# Nanobody mutations at the surface of an OmpR family regulator

Target, a DNA-binding response regulator of the OmpR family from Bacteroidota (possibly a single domain): MSKHRPDMVILDIMLPDGNGLDICNVLKRNIKTHDIPVMMMSANNHLNAVKAKCDAEDFINKPFDLNDFVNRVDKHLLN

Starting binder, a 120-residue nanobody: QVQLQESGGGLVQPGGSLRLSCTASESLSSIAYIGWYRQISGKERELVARIIIGSDSIDYSDSVKGRFTITRDNTKNTVYLQMNSLKRGDTAVYYCNAIDDSGFIMFVIWGQGTQVTVSS

The site combines a target strand (Asp7 to Asp12), nearby loops and a largely hydrophobic helical face (Leu66 to Leu78). The binder's CDR3 pairs with the strand through backbone hydrogen bonds, while CDR1, CDR2 and framework side chains meet the helix. Numbering is sequential along each chain, not by antibody convention. All structures and binding outcomes here are predictions, with no measurements behind them.

Each variant is built on, and compared with, the best design so far. Mutated residues always belong to the binder.

## 1. p.Phe107Tyr

In CDR3, p.Phe107Tyr leaves predicted binding about level and is not kept. Phenylalanine lies against target Pro6 and Val9. Tyrosine preserves the ring, but the variant cannot be placed reliably, so the fate of those contacts is uncertain.

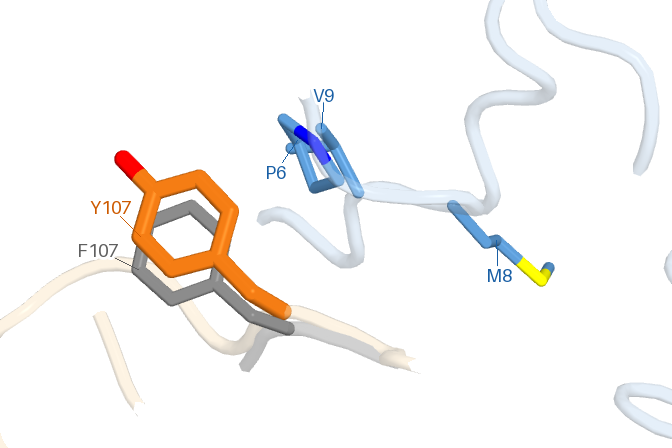
Close-up of p.Phe107Tyr, with the old side chain gray, the new one orange and target Pro6, Met8 and Val9 blue. Here and below, any dashes link polar atoms that lie close in one sampled model; the text goes by what most predictions agree on, which may be fewer bonds.

## 2. p.Ile105Phe

The CDR3 mutation p.Ile105Phe gives a predicted loss. Isoleucine rests on target Leu11. A larger ring may fit poorly beside the strand, although the model is too uncertain to show this.

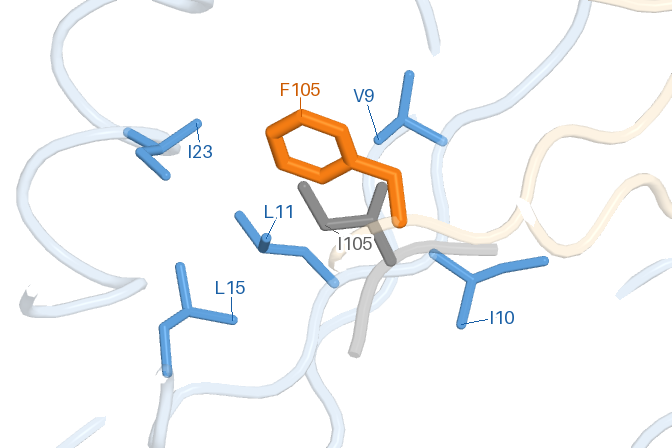
p.Ile105Phe beside target Val9, Ile10 and Leu11.

## 3. p.Tyr33Asp

A predicted loss follows p.Tyr33Asp in CDR1. Tyrosine covers target Val70, and the variant has no dependable binding geometry. A carboxylate plausibly suits neither that nonpolar surface nor the target's nearby Asp74.

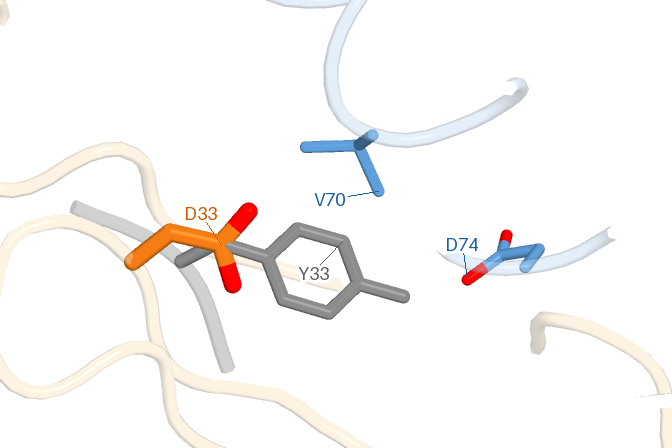
p.Tyr33Asp with target Val70 and Asp74.

## 4. p.Arg50Gln

In CDR2, p.Arg50Gln produces a predicted loss. Arginine leans on target Val70 and hydrogen-bonds to Asn71. Glutamine can also donate hydrogen bonds but is shorter and neutral, and its placement is unresolved.

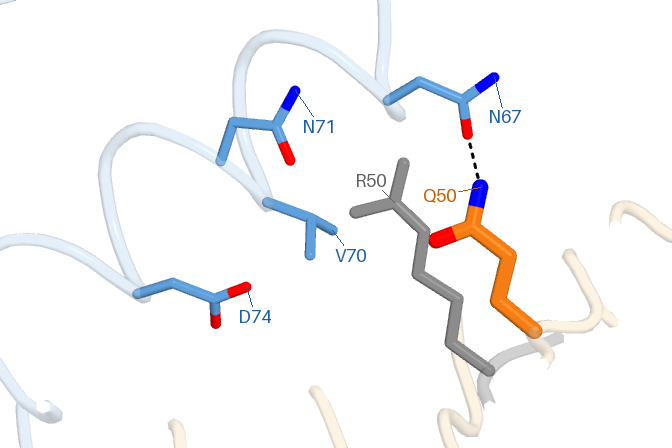
p.Arg50Gln near target Val70, Asn71 and Asp74.

## 5. p.Arg50Met

The outcome of p.Arg50Met is a predicted loss. Methionine could mimic arginine's nonpolar stem against target Val70, but not its hydrogen bond to Asn71. No reliable arrangement emerges, and length and greasiness alone seem insufficient.

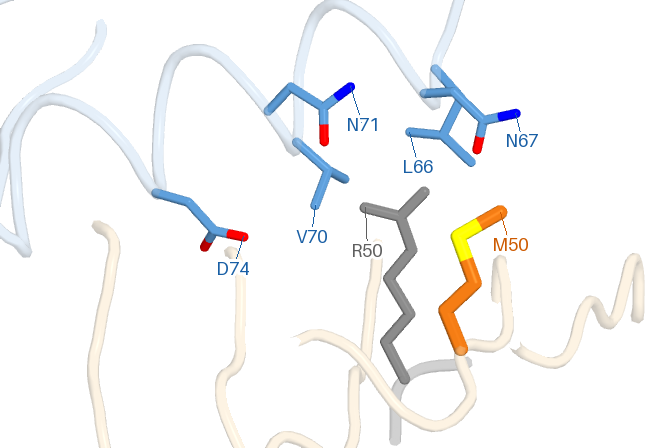
p.Arg50Met facing target Val70, Asn71 and Asp74.

## 6. p.Ala32Ile

In CDR1, p.Ala32Ile yields a predicted gain and is carried forward. Neither side chain touches the target consistently. Binder Ile99 also leaves target Phe69, and binder Phe104 loses its backbone hydrogen bond to target Asp12, so the contacts do not explain the gain.

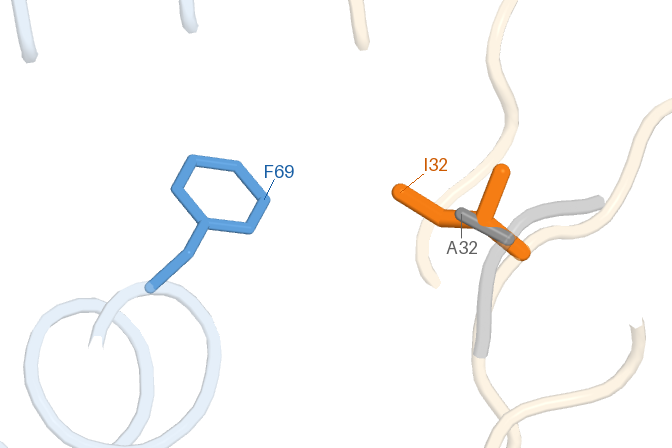
p.Ala32Ile with target Phe69.

## 7. p.Phe104Tyr

Predicted binding is essentially unchanged by p.Phe104Tyr in CDR3, and phenylalanine stays. At this stage it touches only target Pro16. Tyrosine adds packing on Asp12 and Leu15 and restores the backbone bond to Asp12, without a net benefit.

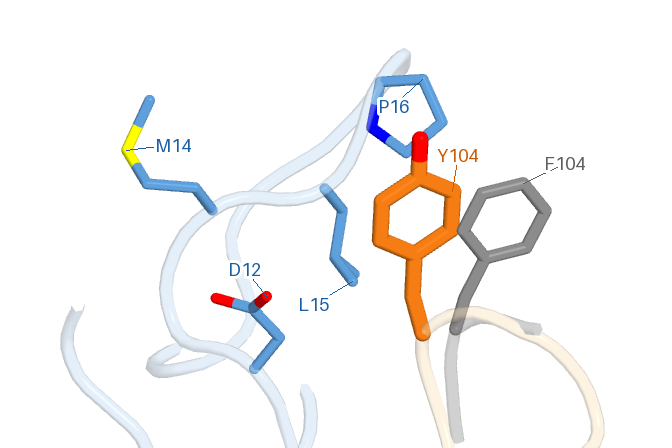
p.Phe104Tyr among target Asp12, Met14, Leu15 and Pro16.

## 8. p.Ile52Phe

The CDR2 mutation p.Ile52Phe brings a predicted gain and joins p.Ala32Ile in the best design so far. Isoleucine reaches target Leu66, whereas phenylalanine spans Leu66 and Val70. Binder Ile99 regains target Phe69, while binder Arg50 gives up its bond to target Asn71. Broader coverage of the hydrophobic helix probably accounts for the gain.

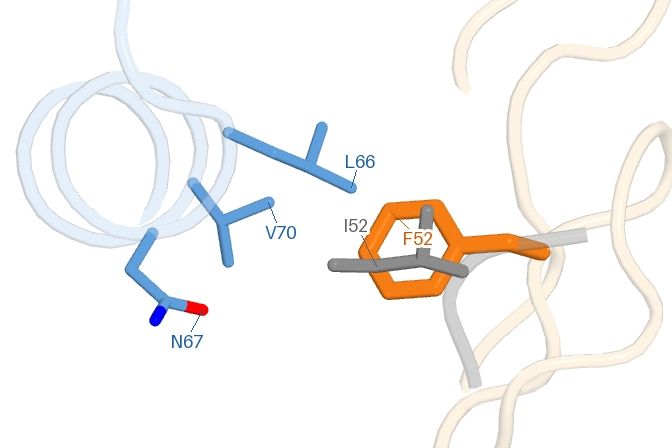
p.Ile52Phe against target Leu66, Asn67 and Val70.

## 9. p.Tyr33Trp, p.Ile105Val and p.Ile109Pro

Together, p.Tyr33Trp in CDR1 and p.Ile105Val and p.Ile109Pro in CDR3 cause a large predicted loss. The original residues contact target Val70, Leu11 and Pro6, respectively, and the new complex is poorly defined. Tryptophan adds bulk, valine shortens a contact residue and proline constrains the backbone, but their effects cannot be separated.

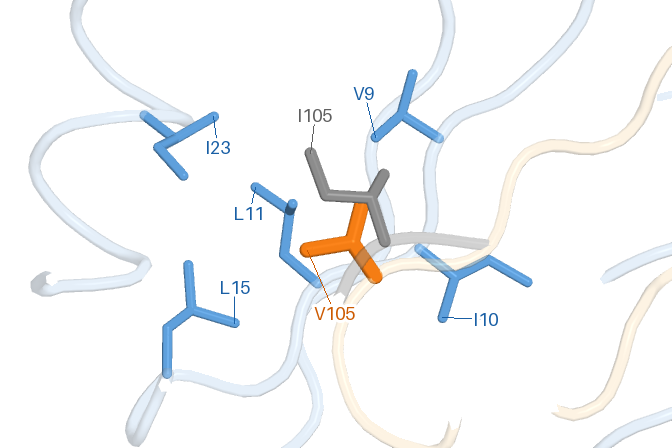
p.Ile105Val beside target Val9, Ile10 and Leu11.

## 10. p.Phe107Gly

A large predicted loss accompanies p.Phe107Gly. Glycine removes the ring that covers target Pro6 and Val9 and may loosen the CDR3 strand. The variant's position is uncertain, but the tolerance of tyrosine here suggests that the ring matters.

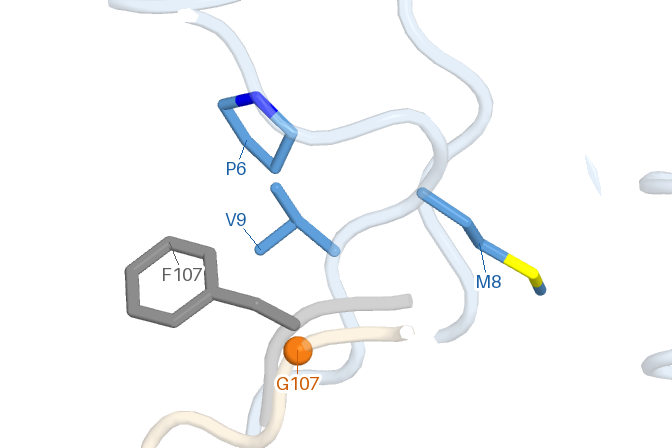
p.Phe107Gly with target Pro6, Met8 and Val9.

## 11. p.Arg50Thr

With p.Arg50Thr, the predicted loss is large. In the best design so far, arginine packs against target Val70 and forms a salt bridge with Asp74. Threonine, short and uncharged, makes no persistent target contact.

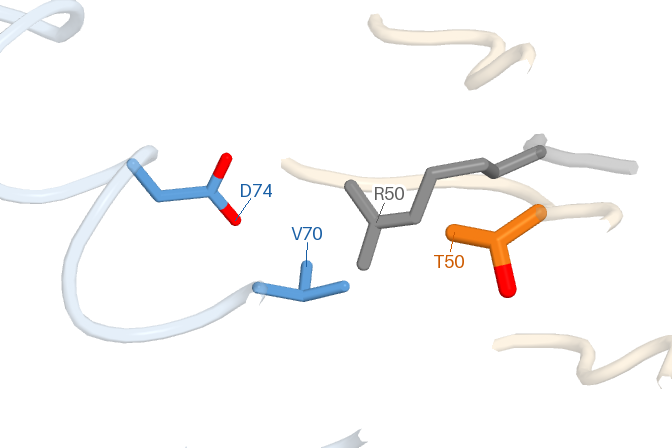
p.Arg50Thr opposite target Val70 and Asp74.

## 12. p.Arg50Tyr

The mutation p.Arg50Tyr gives a large predicted loss. Tyrosine offers bulk but cannot replace the salt bridge to target Asp74, and no trustworthy model results. All four substitutions are consistent with a need for arginine's reach and positive charge.

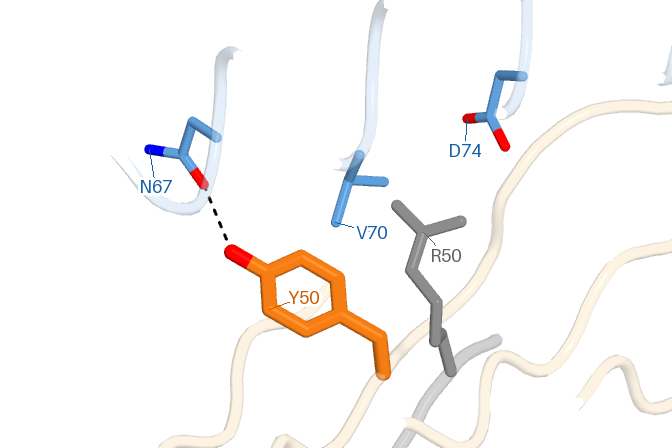
p.Arg50Tyr near target Asn67, Val70 and Asp74.

## 13. p.Tyr33Val

A predicted gain comes from p.Tyr33Val, which is retained. Valine keeps the contact with target Val70, and binder Arg50 recovers its hydrogen bond to target Asn71. A compact nonpolar side chain may leave arginine more room without introducing aspartate's charge.

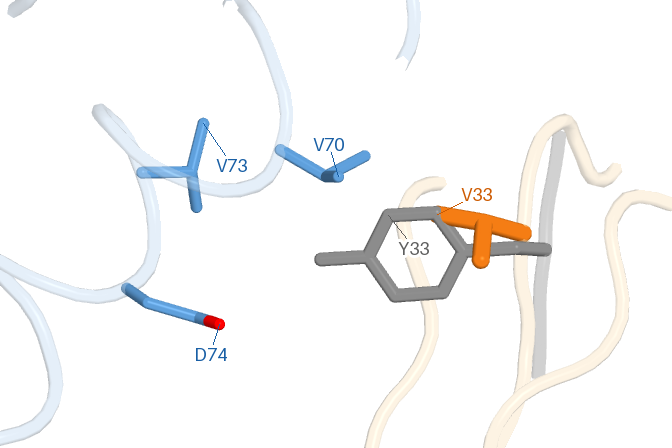
p.Tyr33Val with target Val70, Val73 and Asp74.

## 14. p.Ile105Pro

For p.Ile105Pro, the result is a predicted loss. Proline keeps isoleucine's contact with target Leu11 and adds Val9, so packing does not explain it. Its rigid backbone and missing amide hydrogen may suit the paired strand poorly.

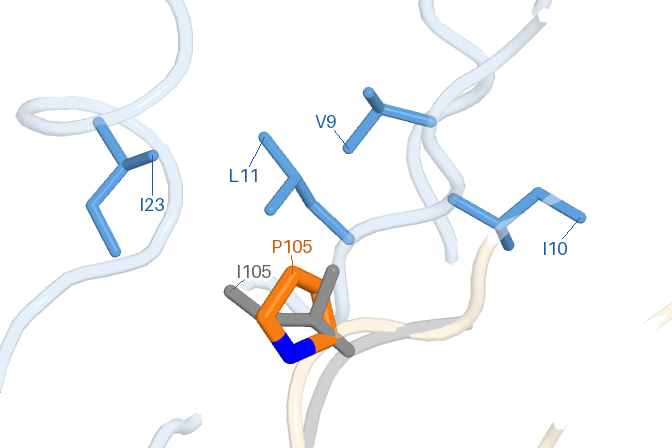
p.Ile105Pro along target Val9, Ile10 and Leu11.

## 15. p.Ile32Val

The mutation p.Ile32Val is about neutral for predicted binding and is set aside. Isoleucine by now rests on target Leu66, which the shorter valine only grazes. Binder Met106 also loses target Met41. Neither contact appears decisive here.

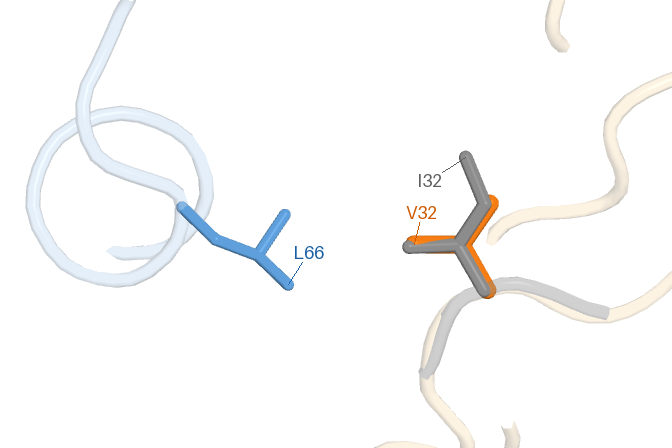
p.Ile32Val next to target Leu66.

## 16. p.Ser30Arg, p.Ile32Trp and p.Ser102Arg

Combining p.Ser30Arg and p.Ile32Trp in CDR1 with p.Ser102Arg in CDR3 gives a predicted gain, and all three are kept. Tryptophan extends isoleucine's contact with target Leu66 to Phe64 and Phe69. Positions 30 and 102 make no stable contact before or after.

Elsewhere, binder Phe104 gains target Met14 and binder Ile105 gains target Val9. Binder Val33, Arg50 and Ile99 lose target Val70, Asn71 and Phe69, respectively. Aromatic packing is an attractive explanation, but the arginines could contribute through charge or loop shape, and no variant isolates any of the three.

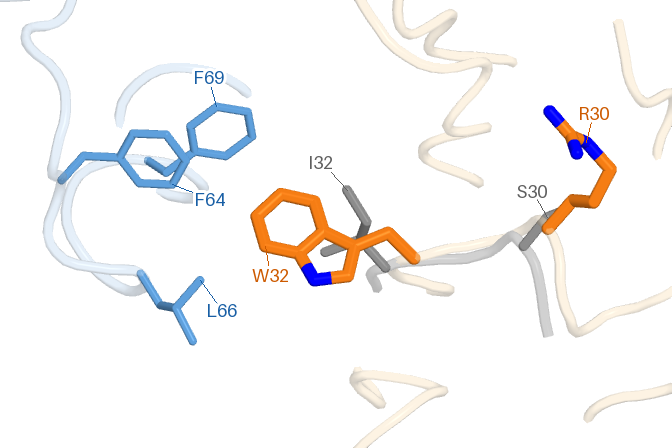
p.Ile32Trp and p.Ser30Arg with target Phe64, Leu66 and Phe69.

## 17. p.Asp56Gly

In CDR2, p.Asp56Gly makes no appreciable difference to predicted binding and is not adopted. Neither residue engages the target steadily, consistent with a position outside the interface.

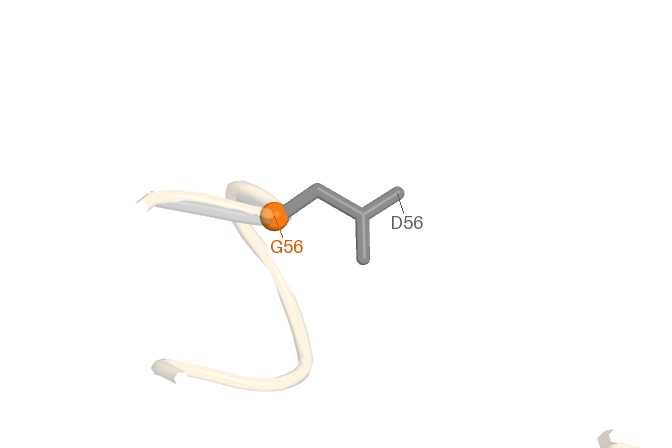
p.Asp56Gly, with no target residue close enough to be drawn.

## 18. p.Phe104Tyr

In this later background, p.Phe104Tyr leaves predicted binding much the same, and phenylalanine remains. Both residues pack on target Asp12 and bond to its backbone. Tyrosine trades Met14 for Leu15 and Pro16, suggesting that this loop accommodates either ring.

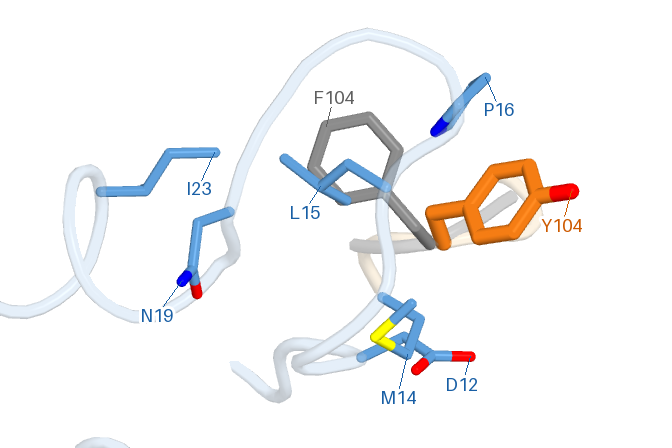
p.Phe104Tyr among target Asp12, Met14, Leu15 and Pro16.

## 19. p.Met106Gln

The CDR3 mutation p.Met106Gln leads to a large predicted loss. Glutamine preserves both the packing and the backbone bond with target Ile10. However, binder Trp32 loses target Leu66, and binder Phe104 loses target Met14. Placing a polar amide in hydrophobic surroundings is probably costly and may unsettle neighboring contacts.

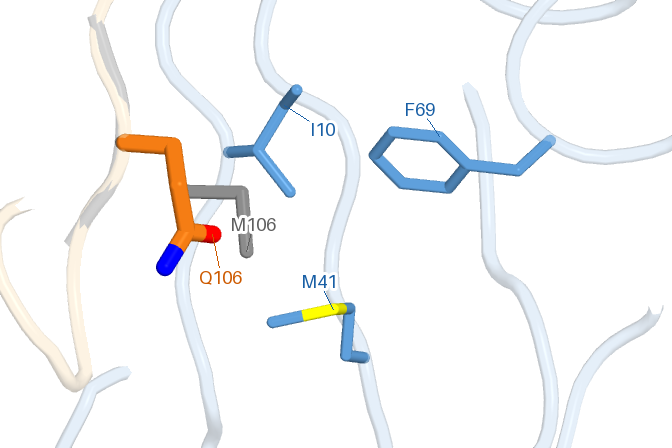
p.Met106Gln with target Ile10, Met41 and Phe69.

## Final design

Variant 16 is the best overall, with a confidently modelled interface and a large predicted gain over the start. Its net mutations are p.Ser30Arg, p.Ala32Trp, p.Tyr33Val, p.Ile52Phe and p.Ser102Arg.

Final sequence: QVQLQESGGGLVQPGGSLRLSCTASESLSRIWVIGWYRQISGKERELVARIFIGSDSIDYSDSVKGRFTITRDNTKNTVYLQMNSLKRGDTAVYYCNAIDDRGFIMFVIWGQGTQVTVSS

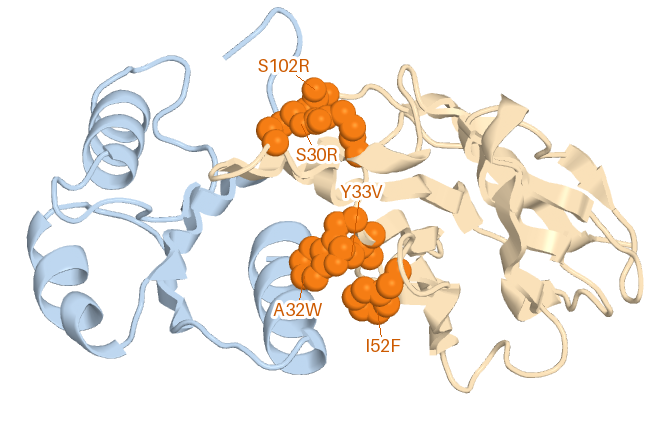
The final complex, with the target pale blue, the binder pale orange and side chains that differ from the start as orange spheres.

## What the predictions favor

The predictions favor a hydrophobic CDR3 paired with the target strand, with binder residues 104, 106, 108 and 110 hydrogen-bonding to target Asp12, Ile10, Met8 and Asp7. Preferred side chains are isoleucine at 105, methionine at 106 and an aromatic ring at 107. Phenylalanine and tyrosine fare alike at 104.

On the helix, they favor binder Arg50 paired with target Asp74, phenylalanine at 52 against target Val70 and a small nonpolar residue at 33. Binder Trp32 covers target Phe64, Leu66 and Phe69, though it is tested only alongside two arginines. Binder Tyr37, Arg45, Val108 and Trp110, never varied, cover the helix end around target Leu77 and Leu78.

The changes to avoid are replacing Arg50 or introducing aspartate at 33, phenylalanine or proline at 105, glutamine at 106 or glycine at 107. Added contacts alone do not ensure a predicted gain.